Interface mutations in a nanobody against an HTH arsR-type domain-containing protein

The nanobody covers a largely helical surface of its target, an HTH arsR-type domain-containing protein, where aliphatic side chains and a methionine lie among polar and basic residues.

Target sequence: MVQFVHPARQDITLAGVLAALADPARLMIVKSLIGQKDCMSCTAAAPCPDMAKSTLSNHFRVLREAGLIHTTKQGVEHRNAVRVADINARFPGLLKTILKHADE

Starting nanobody: QVQLVESGGGMVQPGGSLRLSCAASGFTFDDYYESWVRRAPGKGPEWVSTIIPFLGTTYYADSVKGRFTISRDNAKNTLYLQMNSLKPEDTALYYCARSPVDTRRILEFDHWGQGTQVTVSS

The two are predicted to dock like this:
Amino acid sequence: MVQFVHPARQDITLAGVLAALADPARLMIVKSLIGQKDCMSCTAAAPCPDMAKSTLSNHFRVLREAGLIHTTKQGVEHRNAVRVADINARFPGLLKTILKHADE
Amino acid sequence: QVQLVESGGGMVQPGGSLRLSCAASGFTFDDYYESWVRRAPGKGPEWVSTIIPFLGTTYYADSVKGRFTISRDNAKNTLYLQMNSLKPEDTALYYCARSPVDTRRILEFDHWGQGTQVTVSS
Repeated sequence: MVQFVHPARQDITLAGVLAALADPARLMIVKSLIGQKDCMSCTAAAPCPDMAKSTLSNHFRVLREAGLIHTTKQGVEHRNAVRVADINARFPGLLKTILKHADE
Repeated sequence: QVQLVESGGGMVQPGGSLRLSCAASGFTFDDYYESWVRRAPGKGPEWVSTIIPFLGTTYYADSVKGRFTISRDNAKNTLYLQMNSLKPEDTALYYCARSPVDTRRILEFDHWGQGTQVTVSS
């Protein structure tokens, strides 16, 4: 029985968000999840690369516990989505500014 | 209340251009993917284009690539579709639709407008 723990909106902290996004891999994960490339392009039939690897699972756990992503089970797969409504409500403009500069 | 109001439709000759607008209100625009969907007479809904919040990345159905351009103006909470080189098969009721980023269900729209009619004929 696997249950994912997600902080409530009011429990999301700025320090937690910034610490979680300080890692380049986690920043790229967030950008990729928002981009939806795999759902809309000619590669939409391809699953997300590197799914379910232990290193990747730890990145998702850090993002989840910081309140940046929501994870749900769908069969044997996990769906991850960025909690933009919660982050935008807590820290207006923060996520947009961070992602604008993520490739620089 | 959440509202999506399309405008800019009309009649146009083949090869012509139109620009559709969708005014959004009652919600945080950057929380949602925004899409155009069209419904031709006697057919089901057909996805046309989507724009990604923050990143500005755009996606298009193969049938409209190179002719249509989606864009958004966050200051005005407005979505646009510039349609060039219009063909009779582009005749449809065009809807603006949104889907939440935080569900990752980009083509499962939770609100739409009433649509704006585009008619391409001579």

All structures are computed, and each outcome comes from comparing predicted interfaces rather than from measurement. Numbering is sequential along each chain, not by an antibody scheme. Every mutation is in the nanobody, and each variant is compared with its parent, the best design so far.

The variant with D30L in CDR1 and I106M in CDR3 ranks lower than the starting design. In the parent, D30 forms a salt bridge with target K96, and I106 rests against target Q36 and M40. Leucine cannot keep the charge pairing, but the variant is not placed reliably, so the cause remains open.

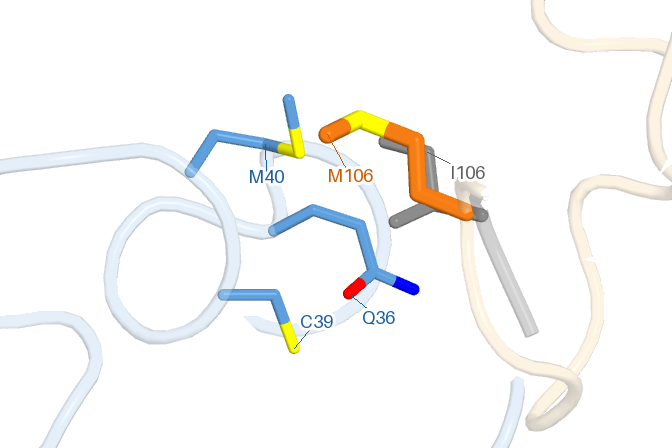
I106M overlaid on the parent's pose, with the old side chain gray, the new one orange and target Q36, C39 and M40 blue. Throughout, dashed lines are the polar contacts of just the one model drawn; the discussion ignores those that don't recur across predictions.

Combining F29S in CDR1 with R104G in CDR3 is predicted to strengthen binding greatly. Position 29 makes no consistent target contact in either form. R104 lies against target L33, Q36, N80 and A81, whereas G104 hydrogen bonds to target Q36 through its backbone. Nanobody V101 gains target I34, and F54 trades target V84 for L95. Removing the bulky arginine may let the loop settle better, though its effect is not isolated. Both mutations are carried forward.

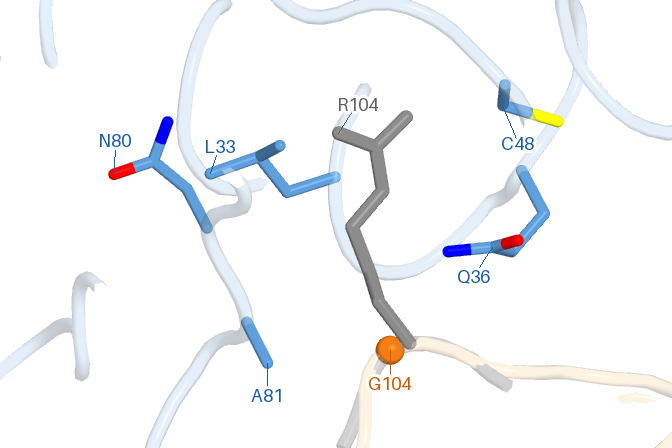
R104G beside target L33, Q36, N80 and A81.

Together, V101F and D102V in CDR3 rank far lower. F101 keeps the contacts with target I34 and V84 and reaches K96. V102 makes a backbone hydrogen bond to target N88 but loses the aspartate's bonds to the backbone of target V84 and A85. Nanobody D30 and D31 also lose their polar links to target K96 and N88, suggesting a disturbance that spreads to CDR1.

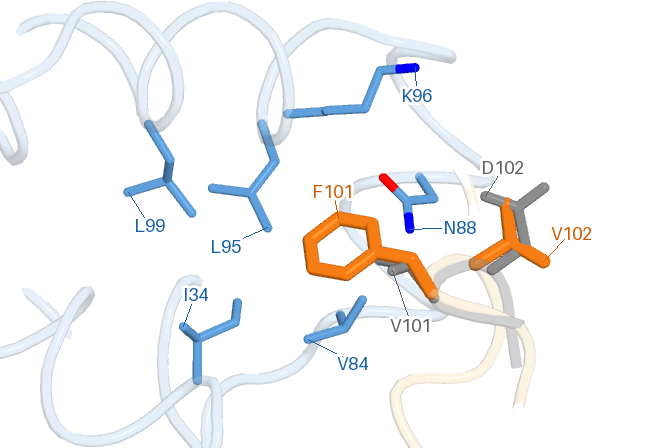
V101F and D102V near target I34, V84, N88 and K96, with the parent overlaid on the new pose.

D31F in CDR1 with L107Y in CDR3 is predicted to be deleterious. F31 touches target V84 and N88 but cannot reproduce the aspartate's hydrogen bond to N88. Y107 gives up the leucine's packing against target M40 and A44 and finds no stable replacement. Either loss could account for the result.

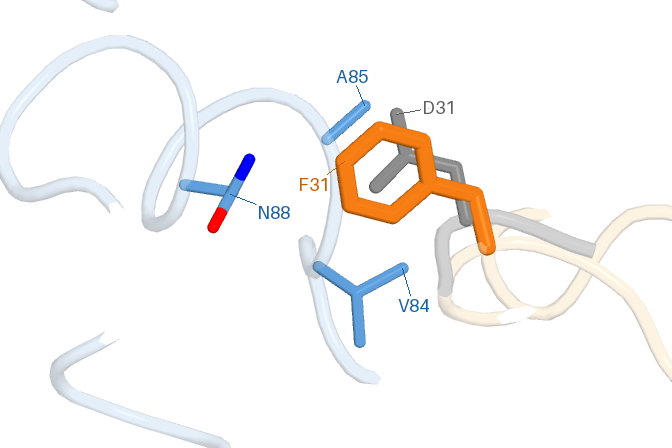
D31F beside target V84, A85 and N88.

On its own, Y59F in CDR2 is predicted to weaken binding. The tyrosine hydrogen bonds to the backbone of target G35 and leans on target M40, while phenylalanine only grazes G35. The hydroxyl therefore appears both to supply a bond and to hold the ring in place.

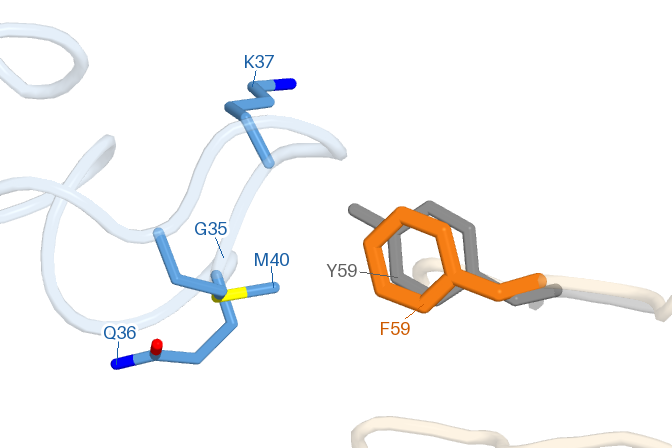
Y59F beside target G35, K37 and M40.

The CDR3 mutation F109Y is predicted to be neutral. Neither ring makes lasting contact with the target. Nanobody R105 gains a hydrogen bond to target Q74 without evident benefit, and the parent is retained.

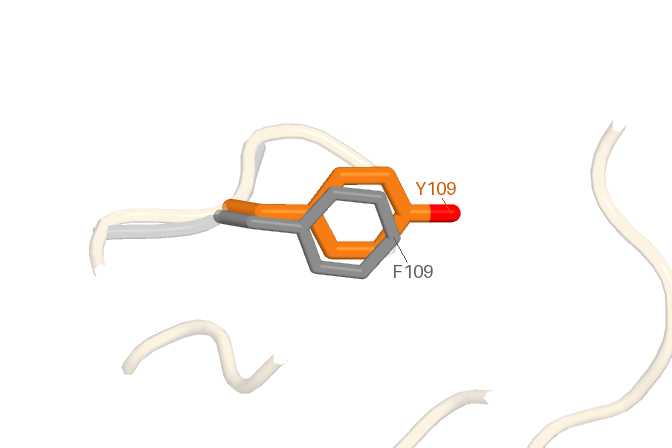
F109Y, with no target residue near enough to be drawn.

Pairing Y33M in CDR1 with F54K in CDR2 is predicted to destabilize the complex severely. Y33 hydrogen bonds to the backbone of target I34, and F54 sits against target I34, L95 and K96. No dependable pose emerges, but methionine lacks the hydroxyl, and lysine would bring a positive charge to a largely nonpolar patch beside target K96.

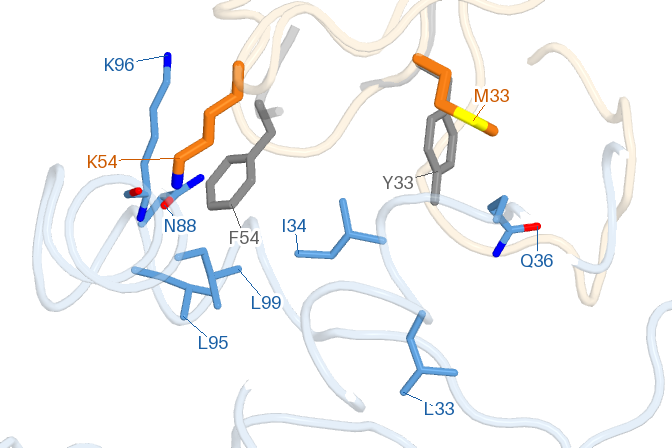
Y33M and F54K overlaid on the parent's pose near target I34, Q36, L95 and K96.

With D30I and D31S in CDR1, the design ranks far lower. The parent's aspartates provide the salt bridge to target K96 and the hydrogen bond to target N88. The new contacts are uncertain, but removing both carboxylates plausibly loosens this polar part of the interface.

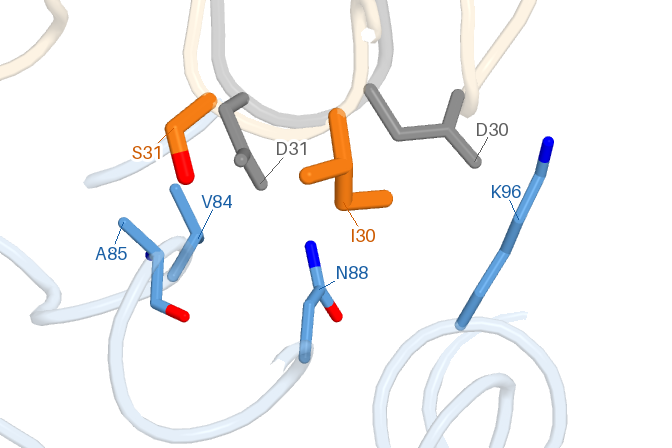
D30I and D31S overlaid on the parent's pose near target A85, N88 and K96.

Y59F combined with D102Y is predicted to be strongly deleterious. The variant has no reliable placement. Since Y59F alone costs less, D102Y probably adds to the penalty, perhaps because a large ring cannot mimic the compact carboxylate at the backbone of target V84 and A85.

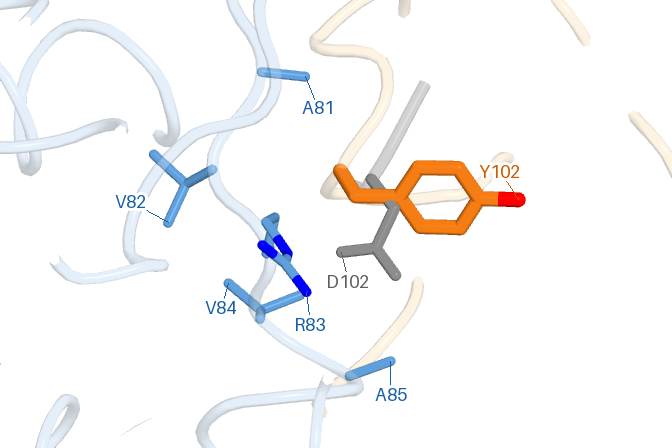
D102Y overlaid on the parent's pose near target R83, V84 and A85.

The single mutation Y33R is predicted to weaken binding sharply. Tyrosine both bonds to the backbone of target I34 and lies against target I34 and Q36. Arginine can also donate hydrogen bonds, but its flexible, charged chain presumably substitutes poorly for the ring; the modelled pose is too uncertain to confirm this.

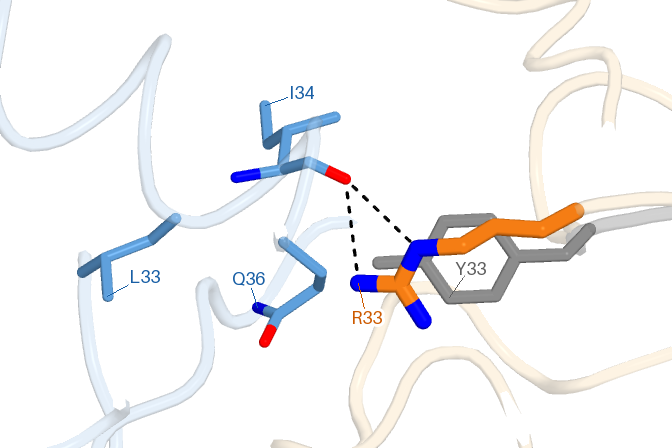
Y33R beside target L33, I34 and Q36.

The variant with T28N in CDR1 and I106P in CDR3 ranks higher. N28 brushes target N88, where threonine has no steady contact, and P106 preserves the isoleucine's packing against target Q36 and M40. Nanobody T50 now reaches target M40, and R105 hydrogen bonds to target Q74. Proline may stiffen the loop in a suitable shape, although the two mutations are not tested separately. Both enter the parent.

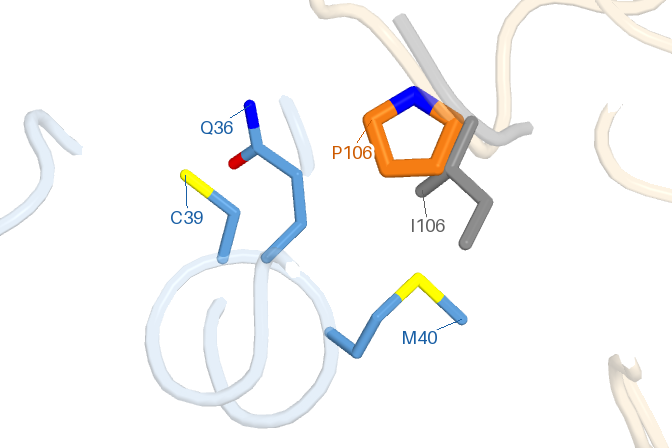
I106P beside target Q36, C39 and M40.

For D31G with F54W, the prediction is a large destabilization of the complex. Glycine loses the hydrogen bond to target N88 and only skims the surface. W54 contacts target I34, V84, K96 and L99, but its neighbours I52 and L55 lose target G35 and I34, respectively. The larger ring may be wedging CDR2 away.

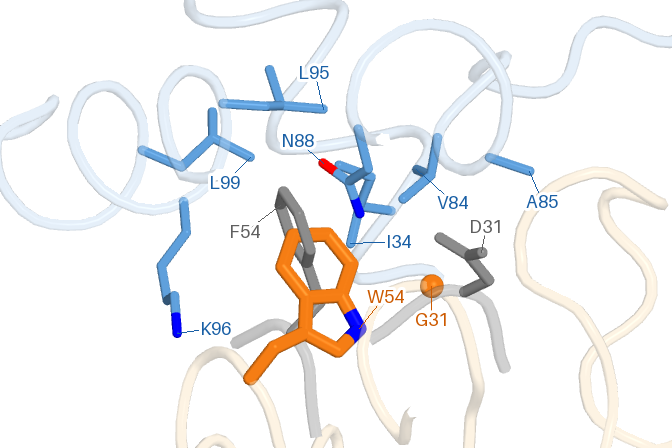
D31G and F54W near target I34, V84, N88, K96 and L99.

Introducing T103S and G104R into CDR3 gives a design that ranks lower. S103 loses the threonine's marginal contact with target R79 and A81. The restored arginine bonds to the backbone of target L33 and lies against target L33, C48, N80 and A81, replacing the backbone bond that G104 makes to target R79 in this parent. Nanobody R105 loses target Q74 and R79. As with R104G, the result suggests that glycine suits this position despite touching less of the target.

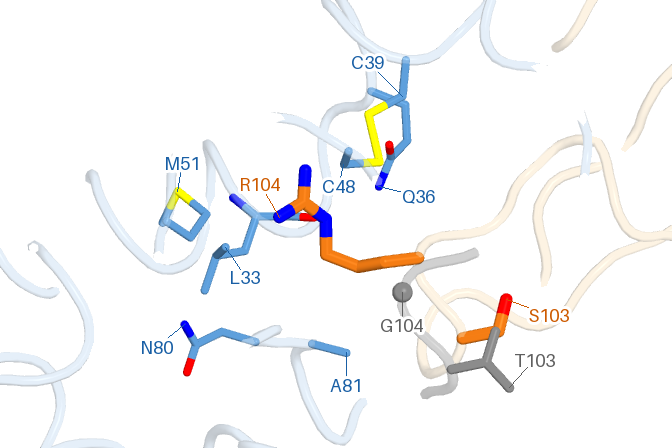
T103S and G104R near target L33, C48, N80 and A81.

F54W and Y59N, both in CDR2, are predicted to weaken binding greatly. In this parent, Y59 bonds to the backbone of target G35 and K37 and covers target M40. The variant cannot be positioned with confidence, but asparagine is probably too short for that role, and tryptophan may crowd the site around target I34.

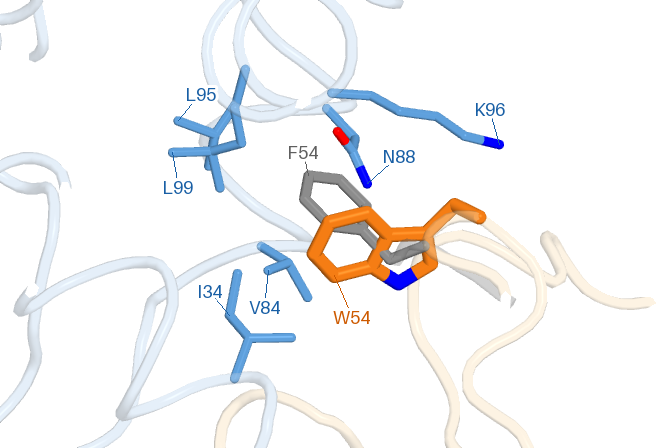
F54W overlaid on the parent's pose near target I34, L95, K96 and L99.

A variant carrying D30S in CDR1 and I52R in CDR2 ranks far below the parent. Serine removes the charge that pairs with target K96, and arginine puts a long, charged chain where isoleucine fits against target I34 and G35. Without a trustworthy pose, both explanations remain inferences.

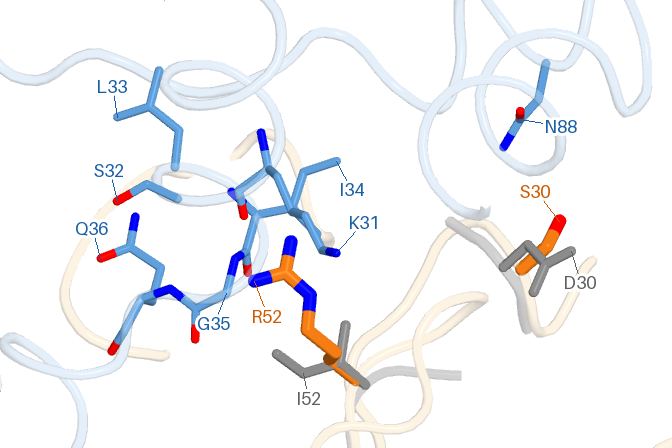
D30S and I52R overlaid on the parent's pose near target I34, G35 and N88.

Making D31F and F54S together is predicted to be highly deleterious. The new geometry is unresolved. Phenylalanine cannot keep the side-chain hydrogen bond from position 31 to target N88, and serine is likely too small and polar to replace F54 against target I34, L95 and K96.

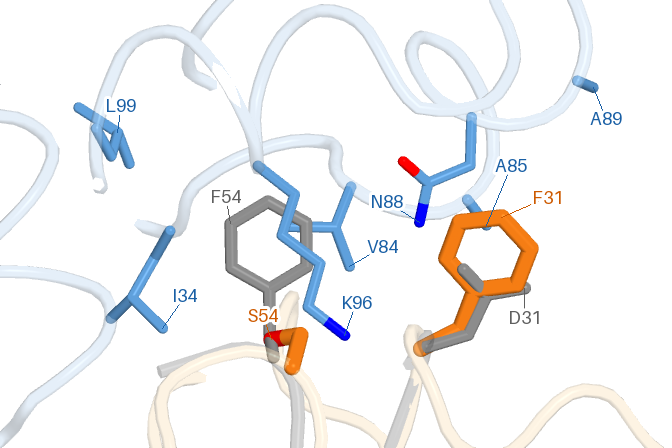
D31F and F54S overlaid on the parent's pose near target I34, A85, N88 and K96.

By itself, F54L in CDR2 is predicted to stabilize the complex. Leucine retains the contacts with target I34 and K96 and exchanges target L95 for V84 and L99. Tryptophan reaches the same residues in a much lower-ranked double mutant, so these contacts alone may not explain the gain. A smaller, branched side chain may fill the site without displacing its neighbours. The mutation is kept.

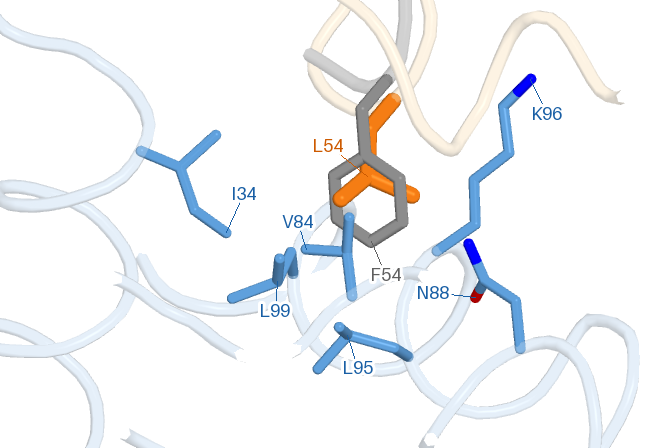
F54L beside target I34, V84, L95, K96 and L99.

The best design overall carries T28N, F29S, F54L, R104G and I106P. It ranks far higher than the start, and its interface is predicted with confidence.

Final nanobody: QVQLVESGGGMVQPGGSLRLSCAASGFNSDDYYESWVRRAPGKGPEWVSTIIPLLGTTYYADSVKGRFTISRDNAKNTLYLQMNSLKPEDTALYYCARSPVDTGRPLEFDHWGQGTQVTVSS

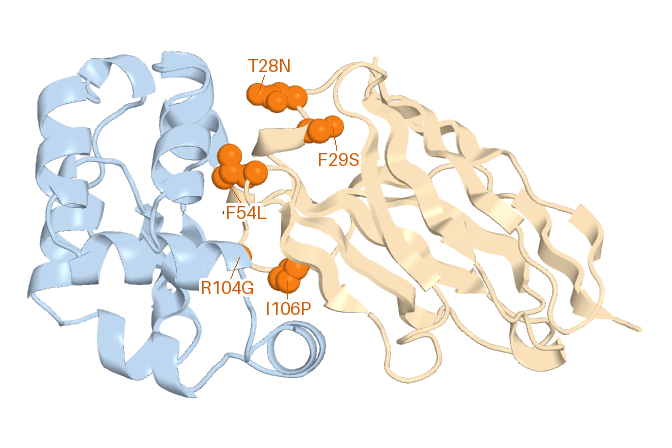
The final complex, with the target pale blue, the nanobody pale orange and side chains that differ from the start as orange spheres.

On this target, the predictions favor medium-sized nonpolar side chains over the patch formed by target I34, V84 and L99, supplied by nanobody I52, L54, L55 and V101. Nanobody W47, Y59, P106 and L107 cover target M40. Tyrosines at positions 33 and 59 combine ring packing with hydrogen bonds to the backbone of target I34 and G35. Aspartates at 30, 31 and 102 engage target K96, N88 and the V84 and A85 backbone, respectively, and the higher-ranked CDR3 loops have glycine at 104 and proline at 106.

Single mutations support leucine at nanobody position 54 and argue against arginine at 33 or removal of the hydroxyl at 59. Less directly, paired mutations suggest avoiding replacement of the three aspartates, arginine at 52 or 104, aromatic rings at 101 or 107, and charged, small polar or very large side chains at 54.